Tuning a minibinder against a GNAT acetyltransferase

The target is a GNAT family acetyltransferase from Rhodobacterales.

Target sequence: MEQGAQINLTQEADFADEIEAKLLCELRNKSTQSENAAFSLALSDASGATLGGLTASTAYGWLLIKVLFVEPPARGQGYGRDLIDAALSRAKELGCHSAWLDTSDAAAHHFYLSQGFVTFGALANELNQAPMGHQRWFMKRVI

Starting minibinder: SFDYDDEDVLDFLEEAVEEDDEEEAMEIFEDVIEEAEENGNVELANRYRELKAIAEAYFRYGLDFDAFKKAKEEFKAWLEAQ

Predicted structure:
Amino acid sequence: MEQGAQINLTQEADFADEIEAKLLCELRNKSTQSENAAFSLALSDASGATLGGLTASTAYGWLLIKVLFVEPPARGQGYGRDLIDAALSRAKELGCHSAWLDTSDAAAHHFYLSQGFVTFGALANELNQAPMGHQRWFMKRVI
Amino acid sequence: SFDYDDEDVLDFLEEAVEEDDEEEAMEIFEDVIEEAEENGNVELANRYRELKAIAEAYFRYGLDFDAFKKAKEEFKAWLEAQ
């Protein structure tokens, strides 16, 4: 008689979707659920051309800032701050109390520090860990 | 070797950033970082990298110029303490 579980690598998308759905179904039955939202902010010039944007989502009272981008010609004019301010305002309307994000870009890290975010964790590669010198900051602030 | 001392370089960087000359500022940063590394001065190279990241925050995201200027003055004070 042969007994035992087997563990195999799989890359089938249907399998990943099925397992994730099973977990989500179980969590809905056992845990408080959040009314989540996703939104984007578009920064445009007077002609309607895109100058930049921000993407975000909300869950459990937290805004997650996913992407912030300002087109090179539009940089140096405070639009990154304007986009953050608008995202925080929208998140407050949606009932969020705080915001968080992560970044591996040192320029973004300094920018978010200037916007009232604080670092609460980091993932850093040490000497002899590839890629050497890579770091990722996890940051938060109250809205 | 770079012909200017680091305090003069910091003032030149401030001027380039204030004038919104990103290309000039980045060329200066890249040159002084490379020279510091070639000289084995890792601490100086890291100081310039940190200030460069703050300049990039100014150019890319609109960090206040006063924040860049404050960081530059802190670097300058560190230089004077060496």

All structures and binding changes here come from a computer model judging predicted interfaces, and none has been measured.

1. What does R60Y+Y61S do at the end of the binder's third helix? Prediction: the calculation strongly disfavors it, and the starting design remains the reference. R60 lies against the target's R75 and forms a salt bridge with its D105. Y61 nestles among target residues L68, A107, A108 and F111, hydrogen-bonding to D105 and, through its backbone, to G80. The variant has no reliable placement. Serine is probably too small for that hydrophobic pocket, though the new tyrosine may also contribute.

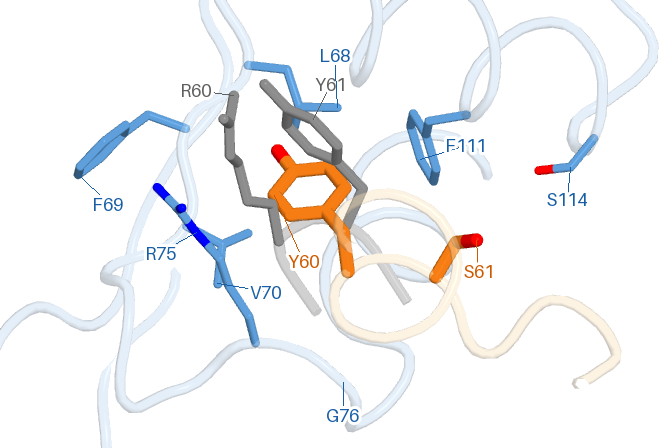
Y61S and R60Y near target residues L68, V70, R75 and F111, with old side chains gray, new ones orange and the target's residues blue. The close-ups each come from a single predicted structure, whose polar contacts are dashed; some don't hold up in repeat predictions, and the text doesn't count them.

2. How does E50H+E56W fare, earlier in the same helix? Prediction: this pair is heavily disfavored. In the reference, E50 rests on the target's H110 and hydrogen-bonds to it, while E56 only grazes target A107. The model cannot position the variant with confidence. Removing an acidic partner for the histidine could be the cost, as could adding a bulky ring at the edge of the interface.

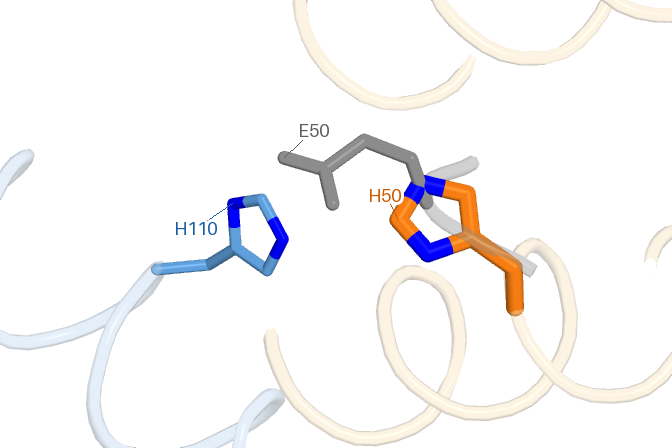
E50H beside the target's H110.

3. What about D20E+L63E, both in binder loops? Prediction: the calculation disfavors the change. D20 has no lasting contact with the target, whereas L63 leans on the target's S114. No dependable complex emerges for the variant. The likelier problem is at 63, where a charge replaces a hydrophobic side chain at the interface.

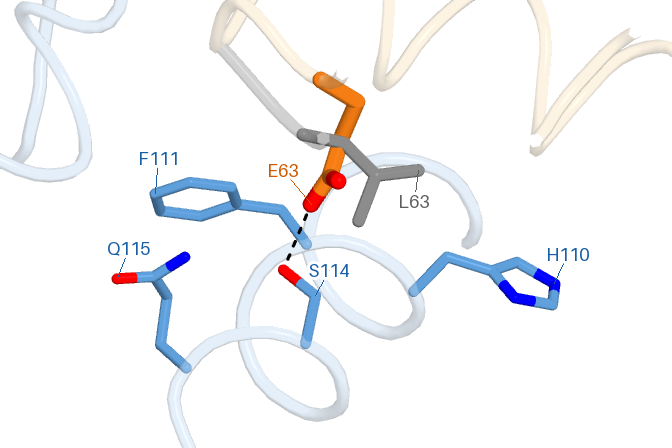
L63E with target residues H110, F111, S114 and Q115.

4. What happens with Y61L+L63M+D64E, where the third helix runs into a loop? Prediction: the trio is favored and becomes the reference. L61 still touches the target's L68, A108 and F111, but gives up A107 and the hydrogen bonds to D105 and G80. M63 keeps target S114 and reaches F111 too. E64 retains the salt bridge to target R81 and now also lies against that residue. The longer side chains at 63 and 64 may outweigh the losses at 61, but their shares cannot be separated.

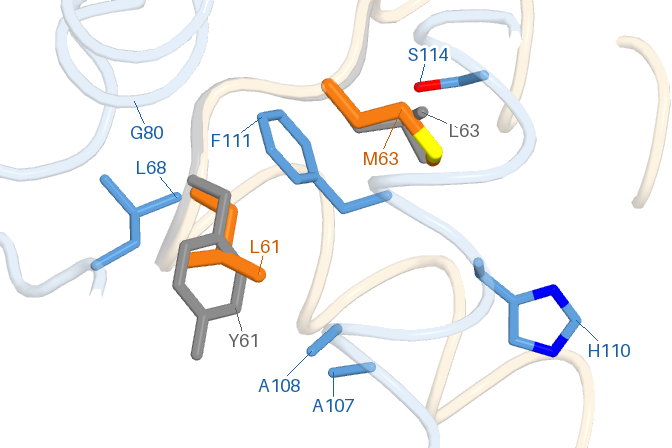
Y61L and L63M among target residues L68, A108, F111 and S114.

5. Where does R60I+L61Y take the design? Prediction: the calculation favors it, so both mutations carry forward. The restored Y61 regains the target's A107 and D105 and makes backbone hydrogen bonds to G80 and R81, although M63 slips off target F111. I60 gives up the salt bridge to target D105 but still rests on R75, without placing one positive charge beside another. Relief of that repulsion and the tyrosine's polar contacts are both plausible gains.

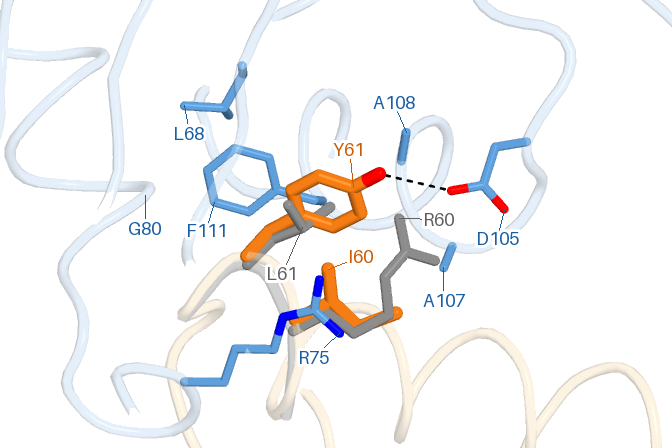
L61Y and R60I with target residues L68, R75, D105 and F111.

6. How is A57L+I60M received, within the third helix? Prediction: it is sharply disfavored. A57 sits against the target's A107, H110 and F111, and I60 against its R75. The variant's position on the target is uncertain. An alanine so closely surrounded probably has little room to grow, and flexible methionine may be a poor substitute for isoleucine.

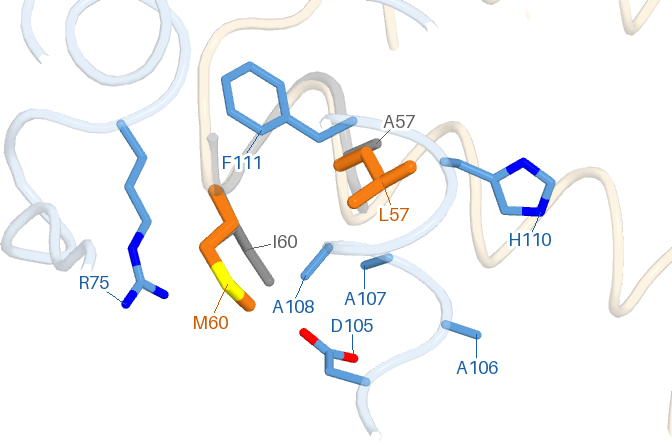
A57L and I60M laid onto the earlier design's pose, near target residues R75, A107, H110 and F111.

7. What comes of changing two binder tyrosines with Y58M+Y61F? Prediction: the pair is disfavored by the calculation. Position 58 only brushes the target's G76 with either residue. F61 keeps the hydrophobic contacts with target L68, A107, A108 and F111, but has no hydroxyl for D105, and the backbone bonds to G80 and R81 disappear. Binder M63 picks up target H110, while E64 no longer lies against R81. This suggests the tyrosine offers more than its ring, though Y58M may share the blame.

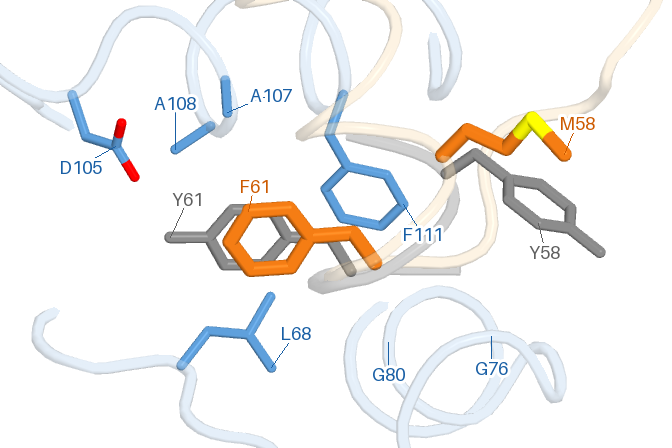
Y61F and Y58M with target residues L68, G76, D105 and F111.

8. What is the effect of D20G+E50D? Prediction: the calculation is about indifferent, and the reference stays. Binder loop residue D20 only skims the target's G76, and glycine makes no lasting contact. The shorter D50 loses the hydrogen bond to target H110 and hardly reaches it. That contact seems dispensable here, unless the two mutations offset each other.

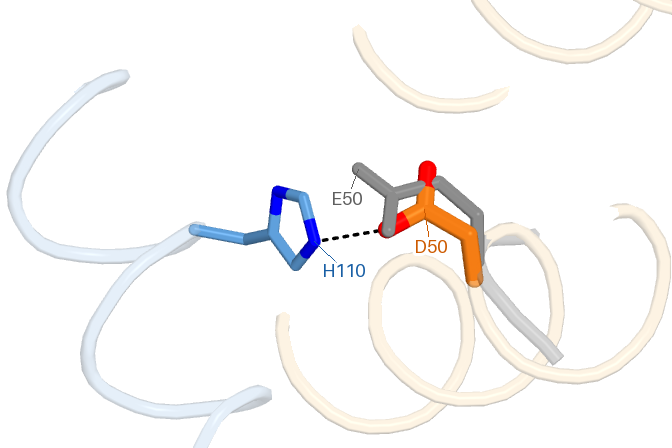
E50D next to the target's H110.

9. And if the pairing is V17L+E50D? Prediction: this version is favored and takes over as the reference. Position 17, in the binder's first helix, has no stable target contact before or after. D50 hydrogen-bonds to the target's H110 this time, without resting on it as glutamate did. Elsewhere, binder F59 settles against target R75 and G76, while E64 loses its salt bridge to R81. The contrast with step 8 points to the accompanying mutation, perhaps through a subtle shift in the binder's own packing.

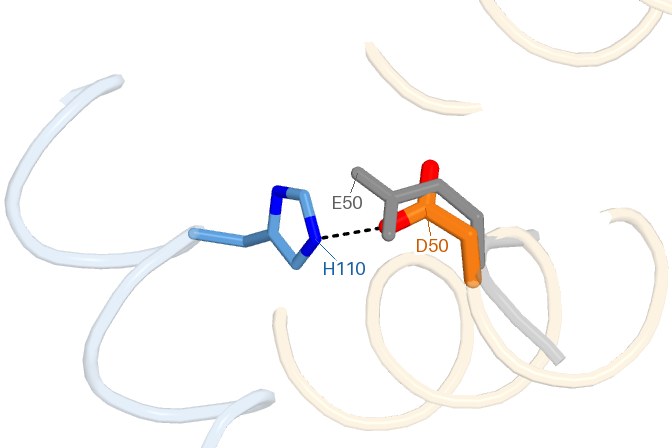
E50D and the target's H110.

10. What does the model make of A57D+F59Y? Prediction: it is strongly disfavored. A57 is enclosed by the target's A107, H110 and F111, while F59 lies on target R75 and G76 and shares a backbone hydrogen bond with G76. No trustworthy arrangement is found for the variant. Burying a charge at 57 would probably be costly, and the effect of the added hydroxyl at 59 is unresolved.

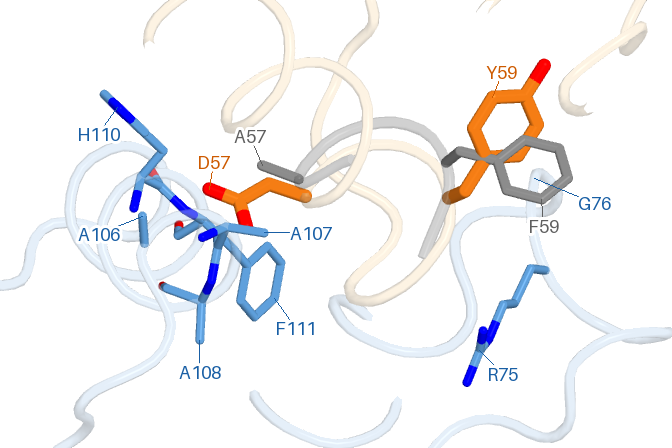
A57D and F59Y laid onto the earlier design's pose, with target residues R75, G76, A107 and F111.

11. How about E35D+L51F, in the binder's second and third helices? Prediction: the calculation favors the pair, making it the new reference. Neither position holds a contact with the target, before or after. Yet binder E64 recovers its salt bridge to target R81 and adds a hydrogen bond to Q115, while A57 loses touch with target A107. The mutations may adjust how the helices sit, but the contacts do not reveal how, or which one matters.

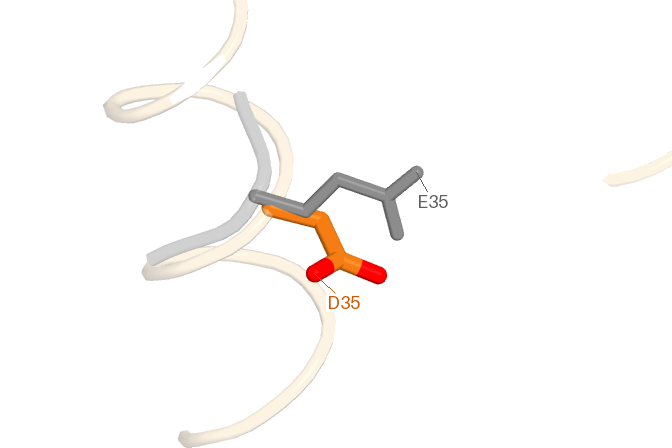
E35D, with no target residue close enough to be drawn.

12. What follows from Y58W+F59L+G62A, around the end of the third helix? Prediction: the set is heavily disfavored. In the reference, Y58 grazes the target's G76, F59 covers R75 and G76, and the backbone of G62 hydrogen-bonds to target R81. The model is unsure where this variant sits. Glycine can adopt backbone angles that strain other residues, so even alanine might upset the turn, though losing the F59 ring could matter as well.

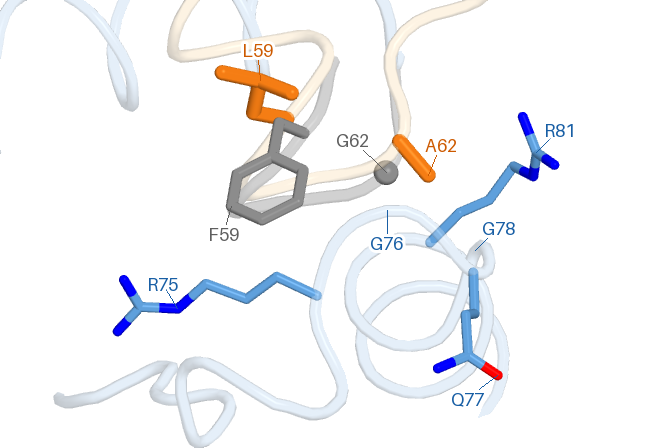
G62A and F59L beside target residues R75, G76, G78 and R81.

13. What do the glutamates of A57E+Y61E bring? Prediction: the calculation comes down hard against them. A57 touches the target's H110 and F111, and Y61 fills the neighboring pocket while bonding to target D105. The variant has no convincing docked position. Both mutations would put negative charge on a largely hydrophobic patch, and E61 could also be repelled by D105.

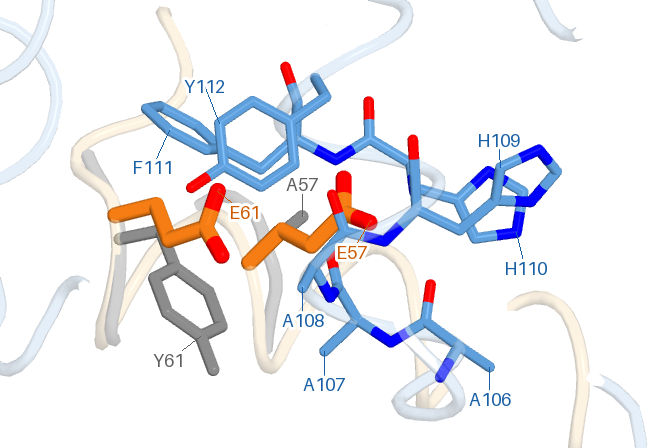
Y61E and A57E laid onto the earlier design's pose, near target residues A107, A108, H110 and F111.

14. How does I54S+A57W+G62L compare? Prediction: it is disfavored by a wide margin. In the reference, I54 and A57 both lean on the target's H110, A57 also meets F111, and G62 bonds to target R81. The variant cannot be placed reliably. Serine removes hydrophobic bulk, while tryptophan and leucine add it where the reference has its smallest residues. Any of these could spoil the fit.

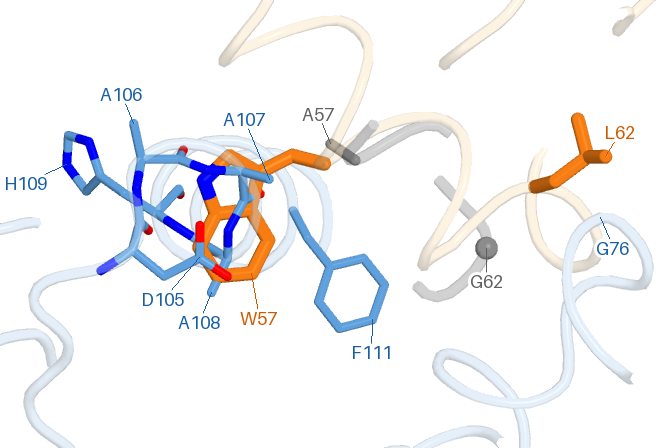
A57W and G62L laid onto the earlier design's pose, with target residues G76, A107, A108 and F111.

15. What results from F59W+G62D+E64R? Prediction: the calculation strongly disfavors it. D62 keeps the backbone bond to target R81, touches G76 and G78, and hydrogen-bonds to the backbone of G76, G78 and Y79. However, W59 makes only glancing contact with target R75 and G76, and binder Y61 loses its backbone bonds to G80 and R81. R64 replaces the salt bridge to target R81 with a like-charge encounter and drops the bond to Q115. The new contacts at 62 apparently cannot make up for these losses.

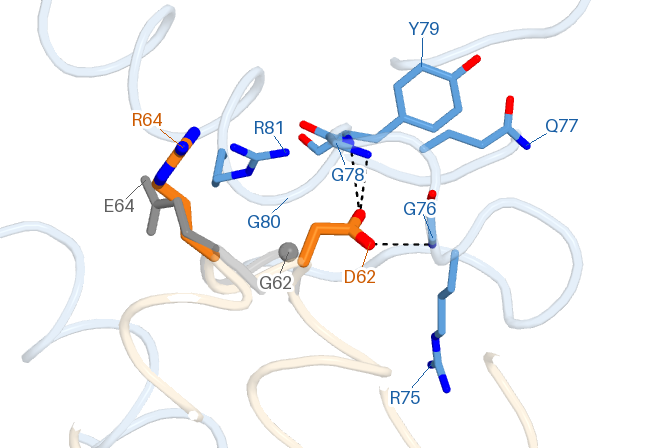
G62D and E64R along target residues G76, G78, Y79 and R81.

16. Where does E43A+D50E+M63L land? Prediction: it is sharply disfavored. Binder position 43 stays clear of the target. E50 scarcely reaches the target's H110, losing the hydrogen bond, and binder F59 comes away from target R75 and G76. Meanwhile L63 adds target H110 and F111 to its S114 contact, and A57 regains A107. More packing on this target helix is evidently no guarantee of better predicted binding, perhaps because the binder shifts away from the R75 loop.

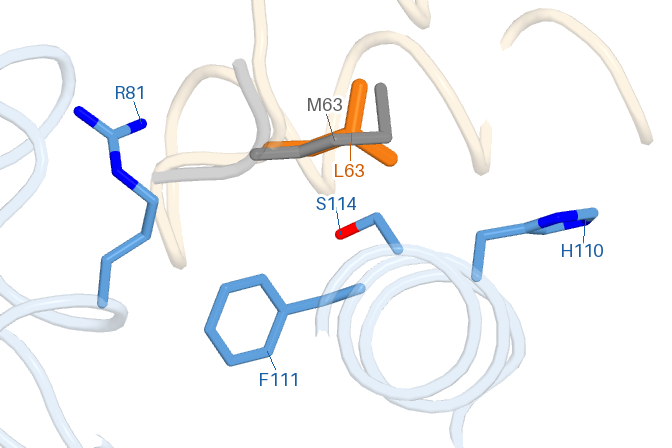
M63L with target residues R81, H110, F111 and S114.

17. What about D50E+I60T, both on the third helix? Prediction: this too is heavily disfavored by the calculation. E50 rests on the target's H110 without the hydrogen bond that D50 makes. T60 still touches target R75, but binder F59 again leaves R75 and G76, while M63 gains target H110. Threonine is branched like isoleucine but smaller and more polar, so it may cover the arginine less well. D50E recurs from step 16, making it a suspect too.

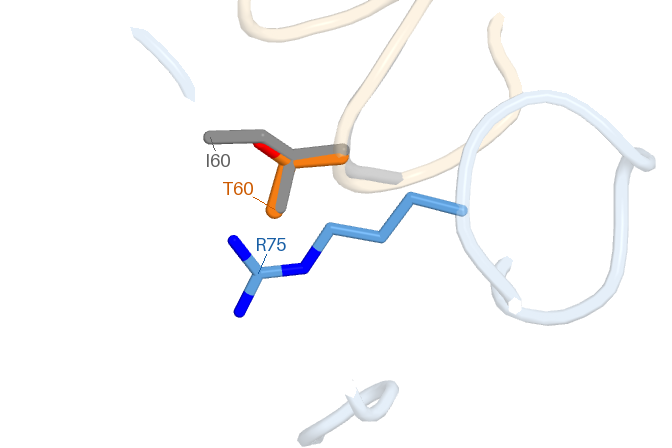
I60T against the target's R75.

18. How do the rings of Y61H+M63Y fare? Prediction: the calculation strongly disfavors them. The reference has Y61 in the pocket by the target's L68 and F111, and M63 on target S114. The modelled complex becomes uncertain. Histidine is shorter and more polar than tyrosine and may fill the pocket poorly, while a rigid ring at 63 may not fit where methionine does.

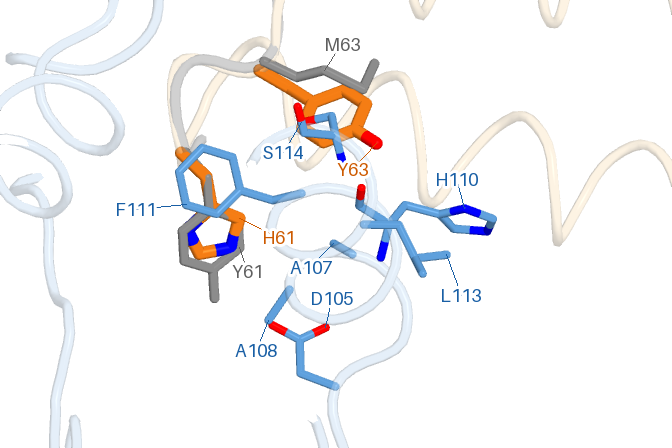
Y61H and M63Y laid onto the earlier design's pose, near target residues D105, A108, F111 and S114.

19. What does A53E+I60L do? Prediction: it is disfavored by a large margin. E53 still meets the target's A106, and L60 still meets R75. The differences appear elsewhere: binder D50 loses its hydrogen bond to target H110 and F59 lifts off R75 and G76, although A57 regains target A107. A larger, charged residue at 53 or a differently branched one at 60 could nudge the helix out of place.

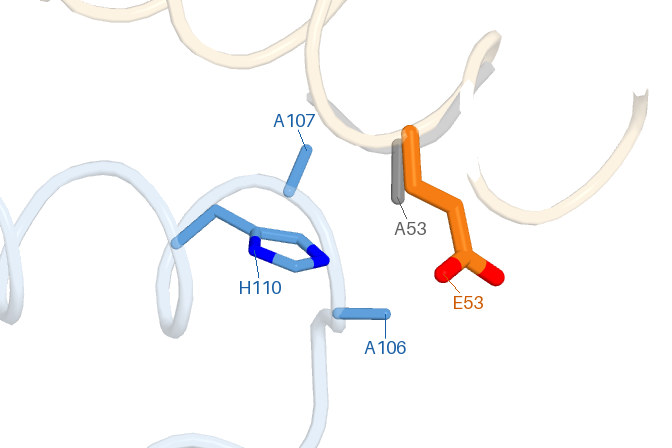
A53E near target residues A106, A107 and H110.

The best design overall is the reference set in step 11, carrying V17L+E35D+E50D+L51F+R60I+L63M+D64E. The calculation favors it strongly over the start and models its interface with confidence.

Final sequence: SFDYDDEDVLDFLEEALEEDDEEEAMEIFEDVIEDAEENGNVELANRYRDFKAIAEAYFIYGMEFDAFKKAKEEFKAWLEAQ

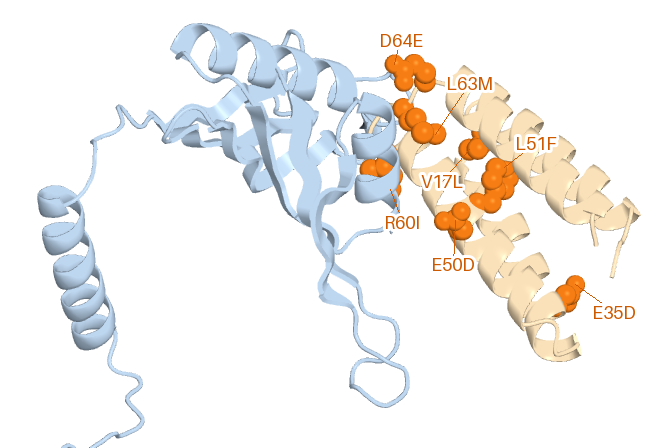
The whole final complex, with the target pale blue, the binder pale orange and the side chains that differ from the start as orange spheres.

So what does this target want? The predictions favor an interface carried by the binder's third helix and the loop after it, though mutations always came in groups, so each preference is an inference. At the center is Y61, with its ring among the target's L68, A107, A108 and F111, a hydrogen bond to D105, and backbone bonds to G80 and R81. Leucine is tolerated there, but variants with small, charged or more polar residues fare badly.

Around it, the predictions favor small residues at binder positions 53, 57 and 62: alanines against the target's A106 to F111 stretch, and glycine in the turn. F59 and an uncharged, branched I60 suit target R75 and G76, while hydrophobic I54 and flexible M63 rest on target H110 and S114. Acidic residues suit the edges, with D50 by target H110 and E64 by R81 and Q115. Binder positions 17, 35 and 51 may help indirectly.

The changes to avoid, by these predictions, are bulk or charge at 57, any side chain at 62, a charge or large ring at 63, and a positive charge facing the target's R81. Even conservative swaps at 59 and 60 deserve caution, since every variant that loosens F59 from the target's R75 and G76 is strongly disfavored.